The nanobody covered a patch of a bacterial nucleotidyltransferase where the exposed backbone of the N-terminal strand lay beside a cluster of hydrophobic side chains, bordered by a charged loop and an acidic stretch near the C-terminus. All structures and outcomes here were computed by a structure prediction model, and real binding may differ.

Target sequence: MSIDMERLAEICRRYQVRELALFGSVLRDDFSADSDVDVLVEFEPEAFVGLVHLGHLQEDLERVVGRRVDLVPKRGLKLFVRDTVLAEAEVIYAVSH

Starting nanobody: QVQLVESGGGLVRTGGSLRLSCAASGSISRGYVRKWYRQAPGLQREWIATILRGDLTFYASSVEGRFTGSRENEETVYLYLNNLEPEDTAVYYCEVRNNAKKESYWGQGTQVTVSS

The predicted pose of the binder on its target:
Amino acid sequence: MSIDMERLAEICRRYQVRELALFGSVLRDDFSADSDVDVLVEFEPEAFVGLVHLGHLQEDLERVVGRRVDLVPKRGLKLFVRDTVLAEAEVIYAVSH
Amino acid sequence: QVQLVESGGGLVRTGGSLRLSCAASGSISRGYVRKWYRQAPGLQREWIATILRGDLTFYASSVEGRFTGSRENEETVYLYLNNLEPEDTAVYYCEVRNNAKKESYWGQGTQVTVSS
């Protein structure tokens, strides 16, 4: 699964993403052919984000990644795992400025 | 300690191909994110690829479609450079990064020179 970073960036700009990161098994040795790709998202503060917005972003990310994406907003992380997830996450897109 | 060794660079003609390798040793090789960078003379070091599990790889647009990264095992990753152009001339580096510990390790680099 080869991903062009500019395609990813174009999607992120379209959906007003401030930061996109990978976490979970894709960064560990328990990732399998059937695993979903866990993606952490933070939106720009001014973005209006509803379920349709999230669903469309997830679909577009799945097209680029070529497999299922489990899209998680930062606020959706359970408190007891948040620090660990954020520390390990691999940022793949971030807005400069 | 972690040791990183890049190899596989050389002199090739335009349109040629090379396979670069990056072997990591020590306790740090497992679980770390593997990345490739390059630095042409007089320019800043440029990120070109990130290699994750499950053959998930990310590329800078300048190399997408021509370069292919892969993981051989826990210690070794490759970068296949195809359809090389003179603008690809650079020293190529690999990085092993542990995000949680904010630790990065780099190799010495391997020179790639593409002649017309």
């Amino acid at each position: 699964m080869s991903i062009d970073m500019e395609r990813l960036a174009e999607i992120c700009r379209r959906y007003q993403v401030r930061e996109l990161a990978l976490f979970g098994s894709v960064l560990r040795d328990d990732f399998s052919a059937d695993s979903d790709v866990d993606v952490l998202v933070e939106f720009e503060p001014e973005a209006f984000v509803g379920l349709v917005h999230l669903g469309h972003l997830q679909e577009d990310l799945e097209r680029v990644v070529g497999r299922r994406v489990d899209l998680v907003p930062k606020r959706g992380l359970k408190l007891f795992v948040r620090d660990t997830v954020l520390a390990e996450a691999e940022v793949i897109y971030a807005v400069s400025h | 300690q972690v040791q990183l060794v890049e190899s596989g660079g050389g002199l090739v003609r335009t349109g040629g191909s090379l396979r670069l390798s990056c072997a990591a040793s020590g306790s740090i090789s497992r679980g770390y994110v593997r990345k490739w960078y390059r630095q042409a003379p007089g320019l800043q070091r440029e990120w070109i690829a990130t290699i994750l599990r499950g053959d998930l790889t990310f590329y800078a647009s300048s190399v997408e479609g021509r370069f292919t990264g892969s993981r051989e095992n826990e210690e070794t990753v490759y970068l296949y450079l195809n359809n090389l152009e003179p603008e690809d001339t650079a020293v190529y580096y690999c990085e092993v990064r542990n995000n949680a510990k904010k630790e990065s390790y780099w190799g010495q680099g391997t020179q790639v020179t593409v002649s017309s």

Residues are numbered sequentially along each chain, not by an antibody scheme. At the start, binder residues Asp55, Thr57 and Tyr59 in CDR2 paired their backbone with target Met1, Ile3 and Met5, while binder Leu52, Leu56 and Phe58 rested on the hydrophobic cluster. Binder Arg53 lay along the loop after target Val26, and binder Lys35 and Asn99 met target Glu90. Each round made changes to the template, meaning the best nanobody so far, and was judged against it.

The first round made Lys35Arg/Asn99Thr, and predicted affinity was much lower. Arginine kept the CDR1 salt bridge to target Glu90. In CDR3, however, Asn99 had hydrogen bonded to that glutamate and to the backbone of target Glu88 and Ala89, whereas threonine only leaned on target Leu27 and Glu90. Binder Ala100 also lost its backbone bond to target Ala87. A new salt bridge from binder Arg97 evidently did not compensate, and the starting design remained the template.

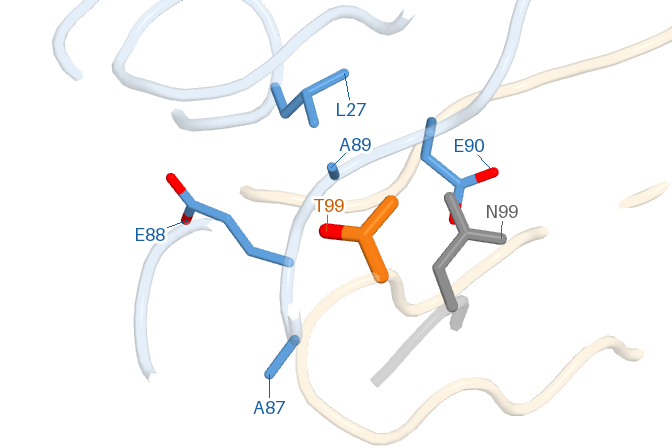
Asn99Thr near target Leu27 and Ala87 to Glu90, with the old side chain gray, the new one orange and the target's residues blue. The close-ups each come from a single predicted structure, whose polar contacts are dashed; the description keeps to bonds found in a majority of the models.

With Leu52Phe/Leu56Ile, both in CDR2, predicted binding was improved. Leu52 had touched target Leu22, Val26 and Leu27; the phenyl ring kept all three and reached Glu90 and Ile92 as well. Position 56 gave up target Met1, Ile3, Val26 and Val37 for Phe31. Fuller coverage of the hydrophobic cluster by the ring is a plausible explanation, although neither change was tested alone. This design became the template.

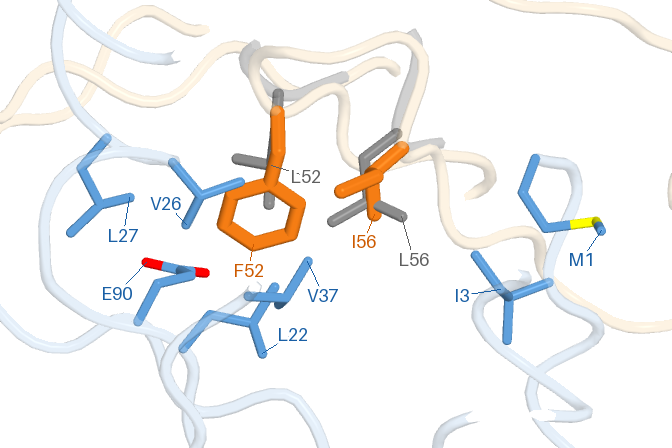
Leu52Phe and Leu56Ile among target Met1, Ile3, Leu22, Val26, Leu27, Val37 and Glu90.

Arg53Asn/Ala100Pro was inferior by the score. Asparagine still hydrogen bonded to the backbone of target Val26 and Arg28, but lacked the arginine's packing along the loop. In CDR3, the backbone bond from position 100 to target Ala87 disappeared, as might be expected of proline, which has no amide hydrogen to donate. Either loss could have mattered.

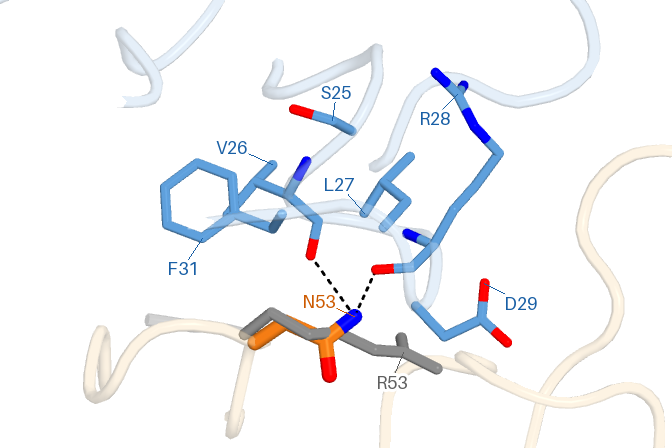
Arg53Asn beside target Val26, Leu27, Arg28, Asp29 and Phe31.

Next came Phe52Tyr/Gly54Val, for which predicted binding was sharply reduced. The model found no reliable placement for this variant, so its contacts could not be read. In the template, Phe52 sat among hydrophobic side chains and Gly54 only grazed target Phe31 and Arg67. An added hydroxyl might have suited the first site poorly, or valine might have strained the CDR2 turn.

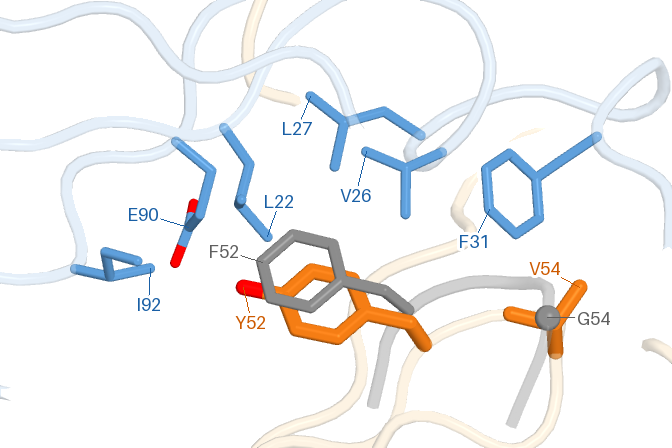
Phe52Tyr and Gly54Val with target Leu22, Val26, Leu27, Phe31, Glu90 and Ile92.

Phe58Tyr/Ala100Val also came out far inferior by the score, with no dependable docking. Phe58 had been surrounded by target Ile3, Met5, Leu8, Leu22 and Ile92, none of whose side chains could hydrogen bond well to a hydroxyl. Burying one there was probably costly, though a branched valine against target Ala87 and Glu88 may have contributed.

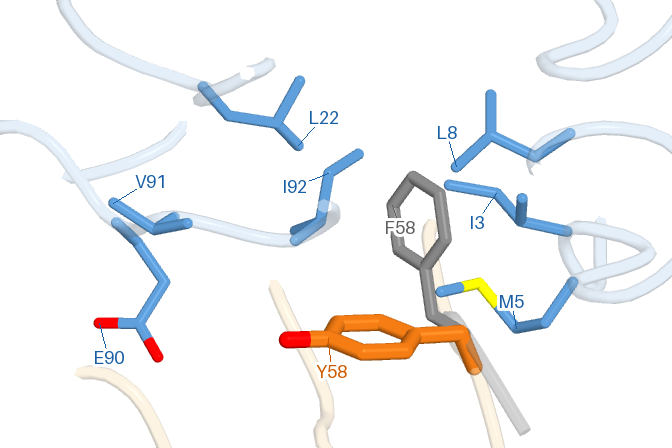
Phe58Tyr near target Ile3, Met5, Leu8, Leu22 and Ile92.

For Tyr32Phe/Phe52Tyr, predicted affinity was far lower. Position 32 in CDR1 went from brushing target Leu27 to having no stable contact. Tyr52 found a hydrogen bond to target Glu90, but no longer packed against Val26 or Ile92. Both designs containing Tyr52 had now fared badly, suggesting that a polar bond at the rim was a poor exchange for a snug hydrophobic fit.

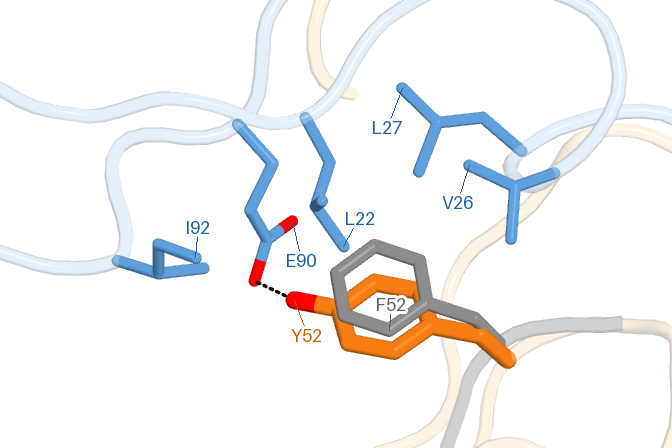
Phe52Tyr with target Leu22, Val26, Leu27, Glu90 and Ile92.

Arg30Lys/Arg53Gly left predicted binding essentially unchanged. In CDR1, lysine lost the contact Arg30 had made with target Arg28. Gly53 kept only the backbone bond to target Val26, while binder Tyr32 settled against target Leu27, Arg28 and Asp29. The long side chain at 53 thus seemed dispensable despite its many contacts, perhaps because the tyrosine partly replaced it. The template was kept.

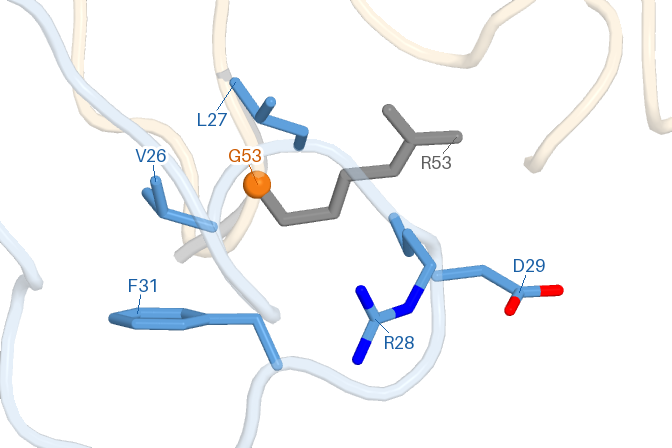
Arg53Gly beside target Val26 to Asp29 and Phe31.

The following round, Arg53Ile/Ile56Glu, was greatly inferior by the score, and the complex could not be modelled with confidence. Isoleucine offered no side-chain hydrogen bonds to the target loop. Glutamate brought a charge to a position that had rested on target Phe31, and shedding water to approach such a nonpolar surface would be expected to cost energy.

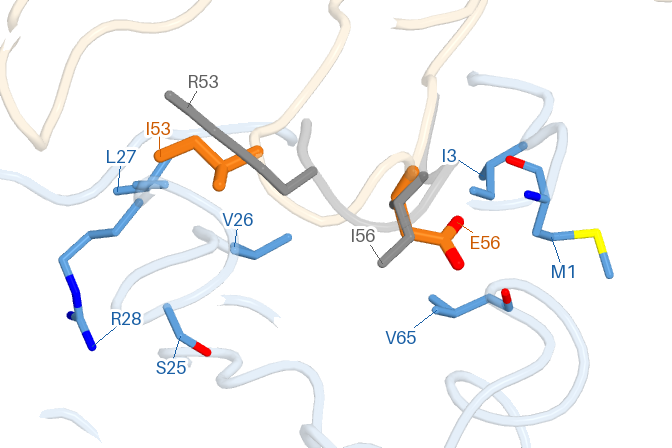
Arg53Ile and Ile56Glu laid onto the template's pose, near target Met1, Ile3, Val26, Leu27, Arg28 and Val65.

Predicted affinity stayed about level with Arg53Asn/Asn99Pro, which was not carried forward. Asn53 touched target Val26 and Phe31 and bonded to the backbone of Arg28. Pro99 exchanged hydrogen bonds to target Ala89 and Glu90 for packing on Leu27, and binder Arg97 came against Glu90. Since Asn53 was tolerated here, Pro100 became the likelier cause of the earlier Arg53Asn/Ala100Pro result. Losing the Asn99 bonds was also not always costly, so it could not by itself explain the first round.

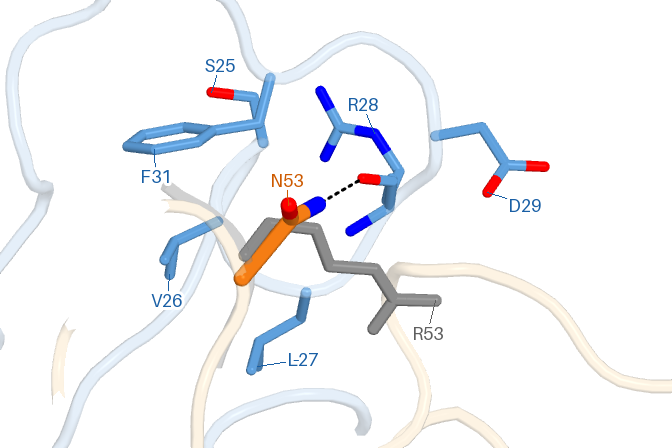
Arg53Asn with target Val26, Leu27, Arg28, Asp29 and Phe31.

Gly31Met/Asp55Leu reduced predicted binding by a wide margin. Leu55 preserved the backbone bond to target Met1, but Met31 in CDR1 lost the one glycine had made to target Leu27. Binder Arg53 also lost its backbone bond to target Val26. Replacing a flexible glycine may have disturbed how both CDRs met the target loop, although the loss of the aspartate could also have been responsible.

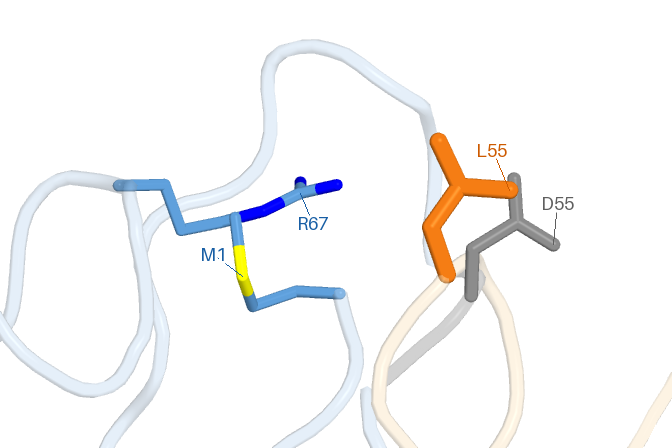
Asp55Leu near target Met1 and Arg67.

After Ser29Thr/Thr57Ser, predicted binding was about the same, and the template stood. Position 29 in CDR1 only skimmed target Arg28 and Asp29 with either side chain. Ser57 retained both backbone bonds to target Met1 and Ile3. Such strand pairing uses main-chain atoms, which probably explains why the threonine's methyl group could be spared.

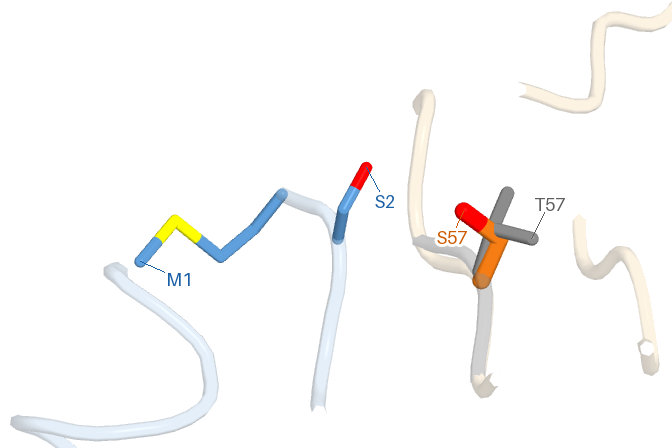
Thr57Ser beside target Met1 and Ser2.

Arg53Ile/Thr57Asp gave a lower predicted affinity. Asp57 kept the strand pairing, while Ile53 lay against target Arg28 and Asp29 with none of the arginine's hydrogen bonds, including the backbone bond to Val26. A branched nonpolar residue may have fitted this polar loop less well than glycine or asparagine, but the new charge at 57 could not be excluded as a cause.

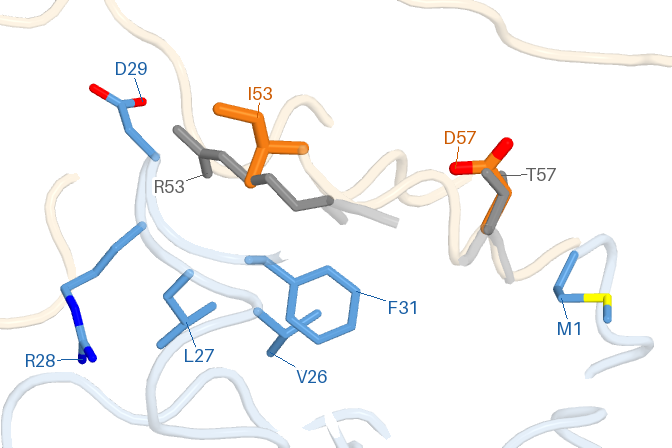
Arg53Ile and Thr57Asp with target Met1, Val26 to Asp29 and Phe31.

Asn99Pro/Ala100Pro proved inferior by the score. Both prolines touched target Glu88, but their positions no longer hydrogen bonded to target Ala87, Ala89 or Glu90, and a new salt bridge from binder Arg97 to Glu90 did not make up the difference. Pro99 had been tolerated before, whereas both designs with Pro100 fell behind, pointing again to the backbone bond with target Ala87.

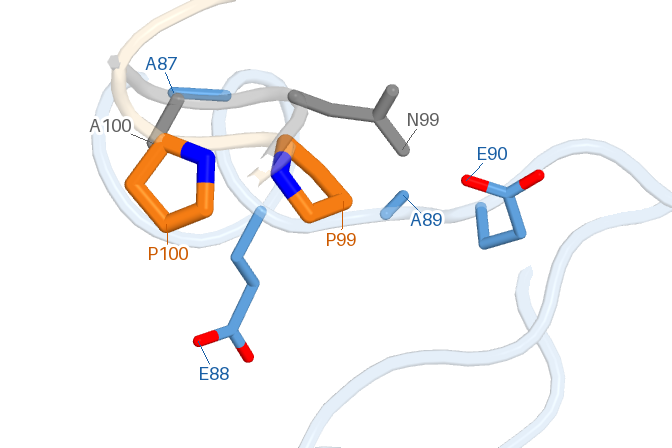
Asn99Pro and Ala100Pro along target Ala87 to Glu90.

With Arg30Gly/Tyr32Asn in CDR1, predicted affinity was higher. Glycine gave up the contact with target Arg28, which also removed one positive charge from beside another. Where Tyr32 had scarcely reached target Leu27, Asn32 formed a backbone-to-backbone hydrogen bond with it. Smaller residues may have let CDR1 sit more comfortably against the target loop, though their separate effects were unknown. The pair was carried forward as the new template.

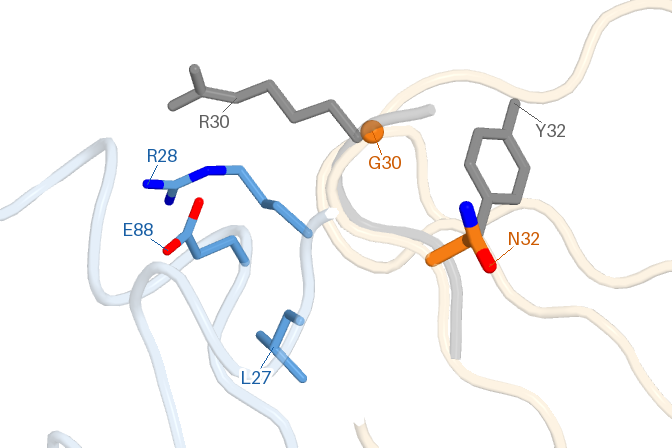
Arg30Gly and Tyr32Asn near target Leu27, Arg28 and Glu88.

On that template, Phe52Met/Thr57Leu strongly reduced predicted binding. Methionine held target Leu22, Val26 and Leu27 but not Glu90 or Ile92, much like the original leucine. Leu57 kept the strand pairing and added a contact with target Ser2, while binder Arg53 lost its backbone bond to target Val26. The result was consistent with a preference for the broad ring at 52, without clearing Leu57.

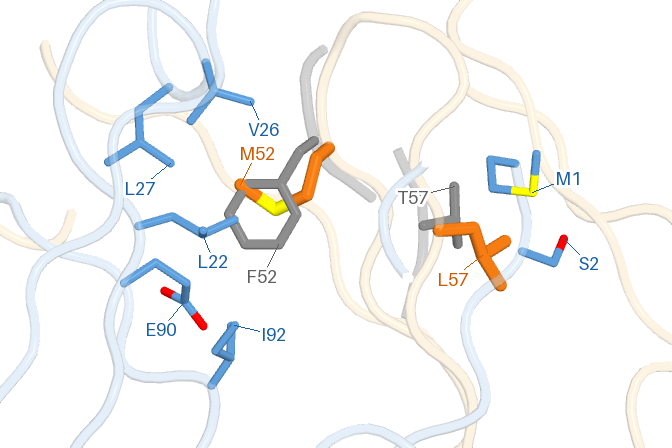
Phe52Met and Thr57Leu with target Met1, Ser2, Leu22, Val26, Leu27, Glu90 and Ile92.

Gly30Val/Phe52Lys was far inferior by the score and yielded no trustworthy complex. Gly30 had made no lasting contact with the target, so valine there might have acted through loop shape. Lysine at 52 was the more obvious suspect, since it replaced the ring on target Leu22, Val26, Leu27 and Ile92 with a charged chain, even if Glu90 lay nearby.

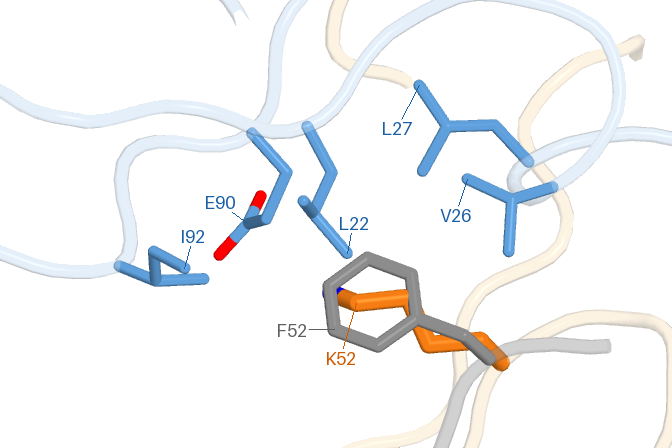
Phe52Lys laid onto the template's pose, among target Leu22, Val26, Leu27, Glu90 and Ile92.

For Ile56Glu/Thr57Val, predicted affinity was much lower, and the model could not settle on a binding mode. Ile56 had lightly touched a mostly nonpolar group that included target Met1, Ile3, Val26, Phe31, Val37 and Val65. Valine could in principle have kept the backbone pairing of Thr57. Both designs with Glu56 had lost a clear pose, which suggested that even this loosely packed site disfavored a negative charge.

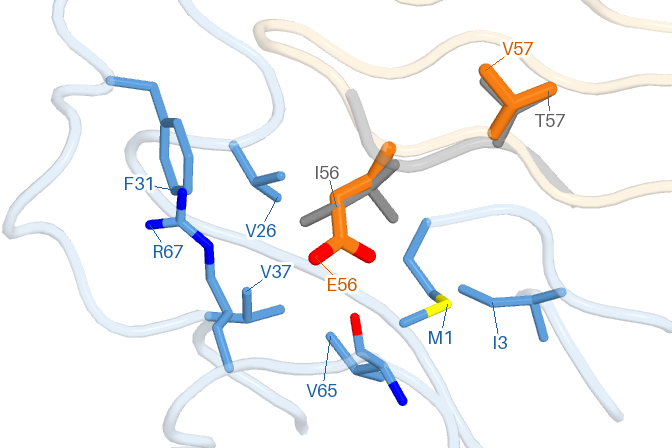
Ile56Glu and Thr57Val laid onto the template's pose, near target Met1, Ile3, Val26, Phe31, Val37, Val65 and Arg67.

The best design overall carried Arg30Gly/Tyr32Asn/Leu52Phe/Leu56Ile. It was far superior to the starting nanobody by the score, and its interface was predicted with confidence.

Final nanobody: QVQLVESGGGLVRTGGSLRLSCAASGSISGGNVRKWYRQAPGLQREWIATIFRGDITFYASSVEGRFTGSRENEETVYLYLNNLEPEDTAVYYCEVRNNAKKESYWGQGTQVTVSS

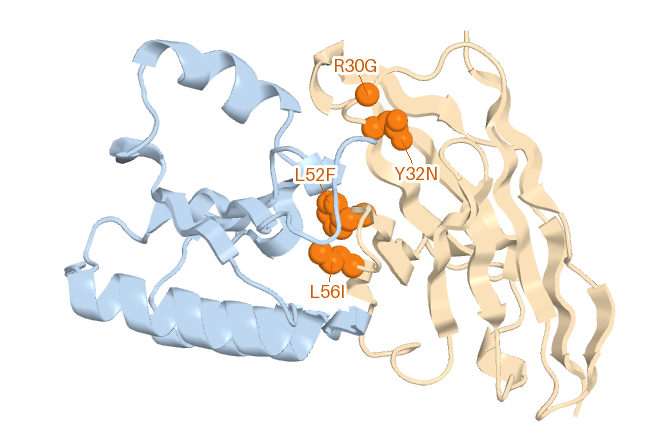
The whole final complex, with the target pale blue, the binder pale orange and the side chains that differ from the start as orange spheres.

For this target, the predictions favored a hydrophobic center framed by backbone hydrogen bonds. Phenylalanines at binder positions 52 and 58 covered the cluster around target Leu22 and Ile92, with a nonpolar residue at 56 alongside. Binder positions 55, 57 and 59 paired with the target's N-terminal strand, with threonine or serine suiting 57. Small residues at binder positions 30 to 32 suited the approach to target Leu27, and 53 accepted arginine, asparagine or glycine. On the acidic side, the best design kept binder Lys35 and Asn99 on target Glu90, and Ala100 bonded to target Ala87.

Because every change was tested in a pair, the cautions are inferences. The predictions argued most consistently against tyrosine at binder position 52, isoleucine at 53, glutamate at 56 and proline at 100. On thinner evidence, they also disfavored methionine or lysine at 52, tyrosine at 58, and larger residues in place of the glycines at 31 and 54.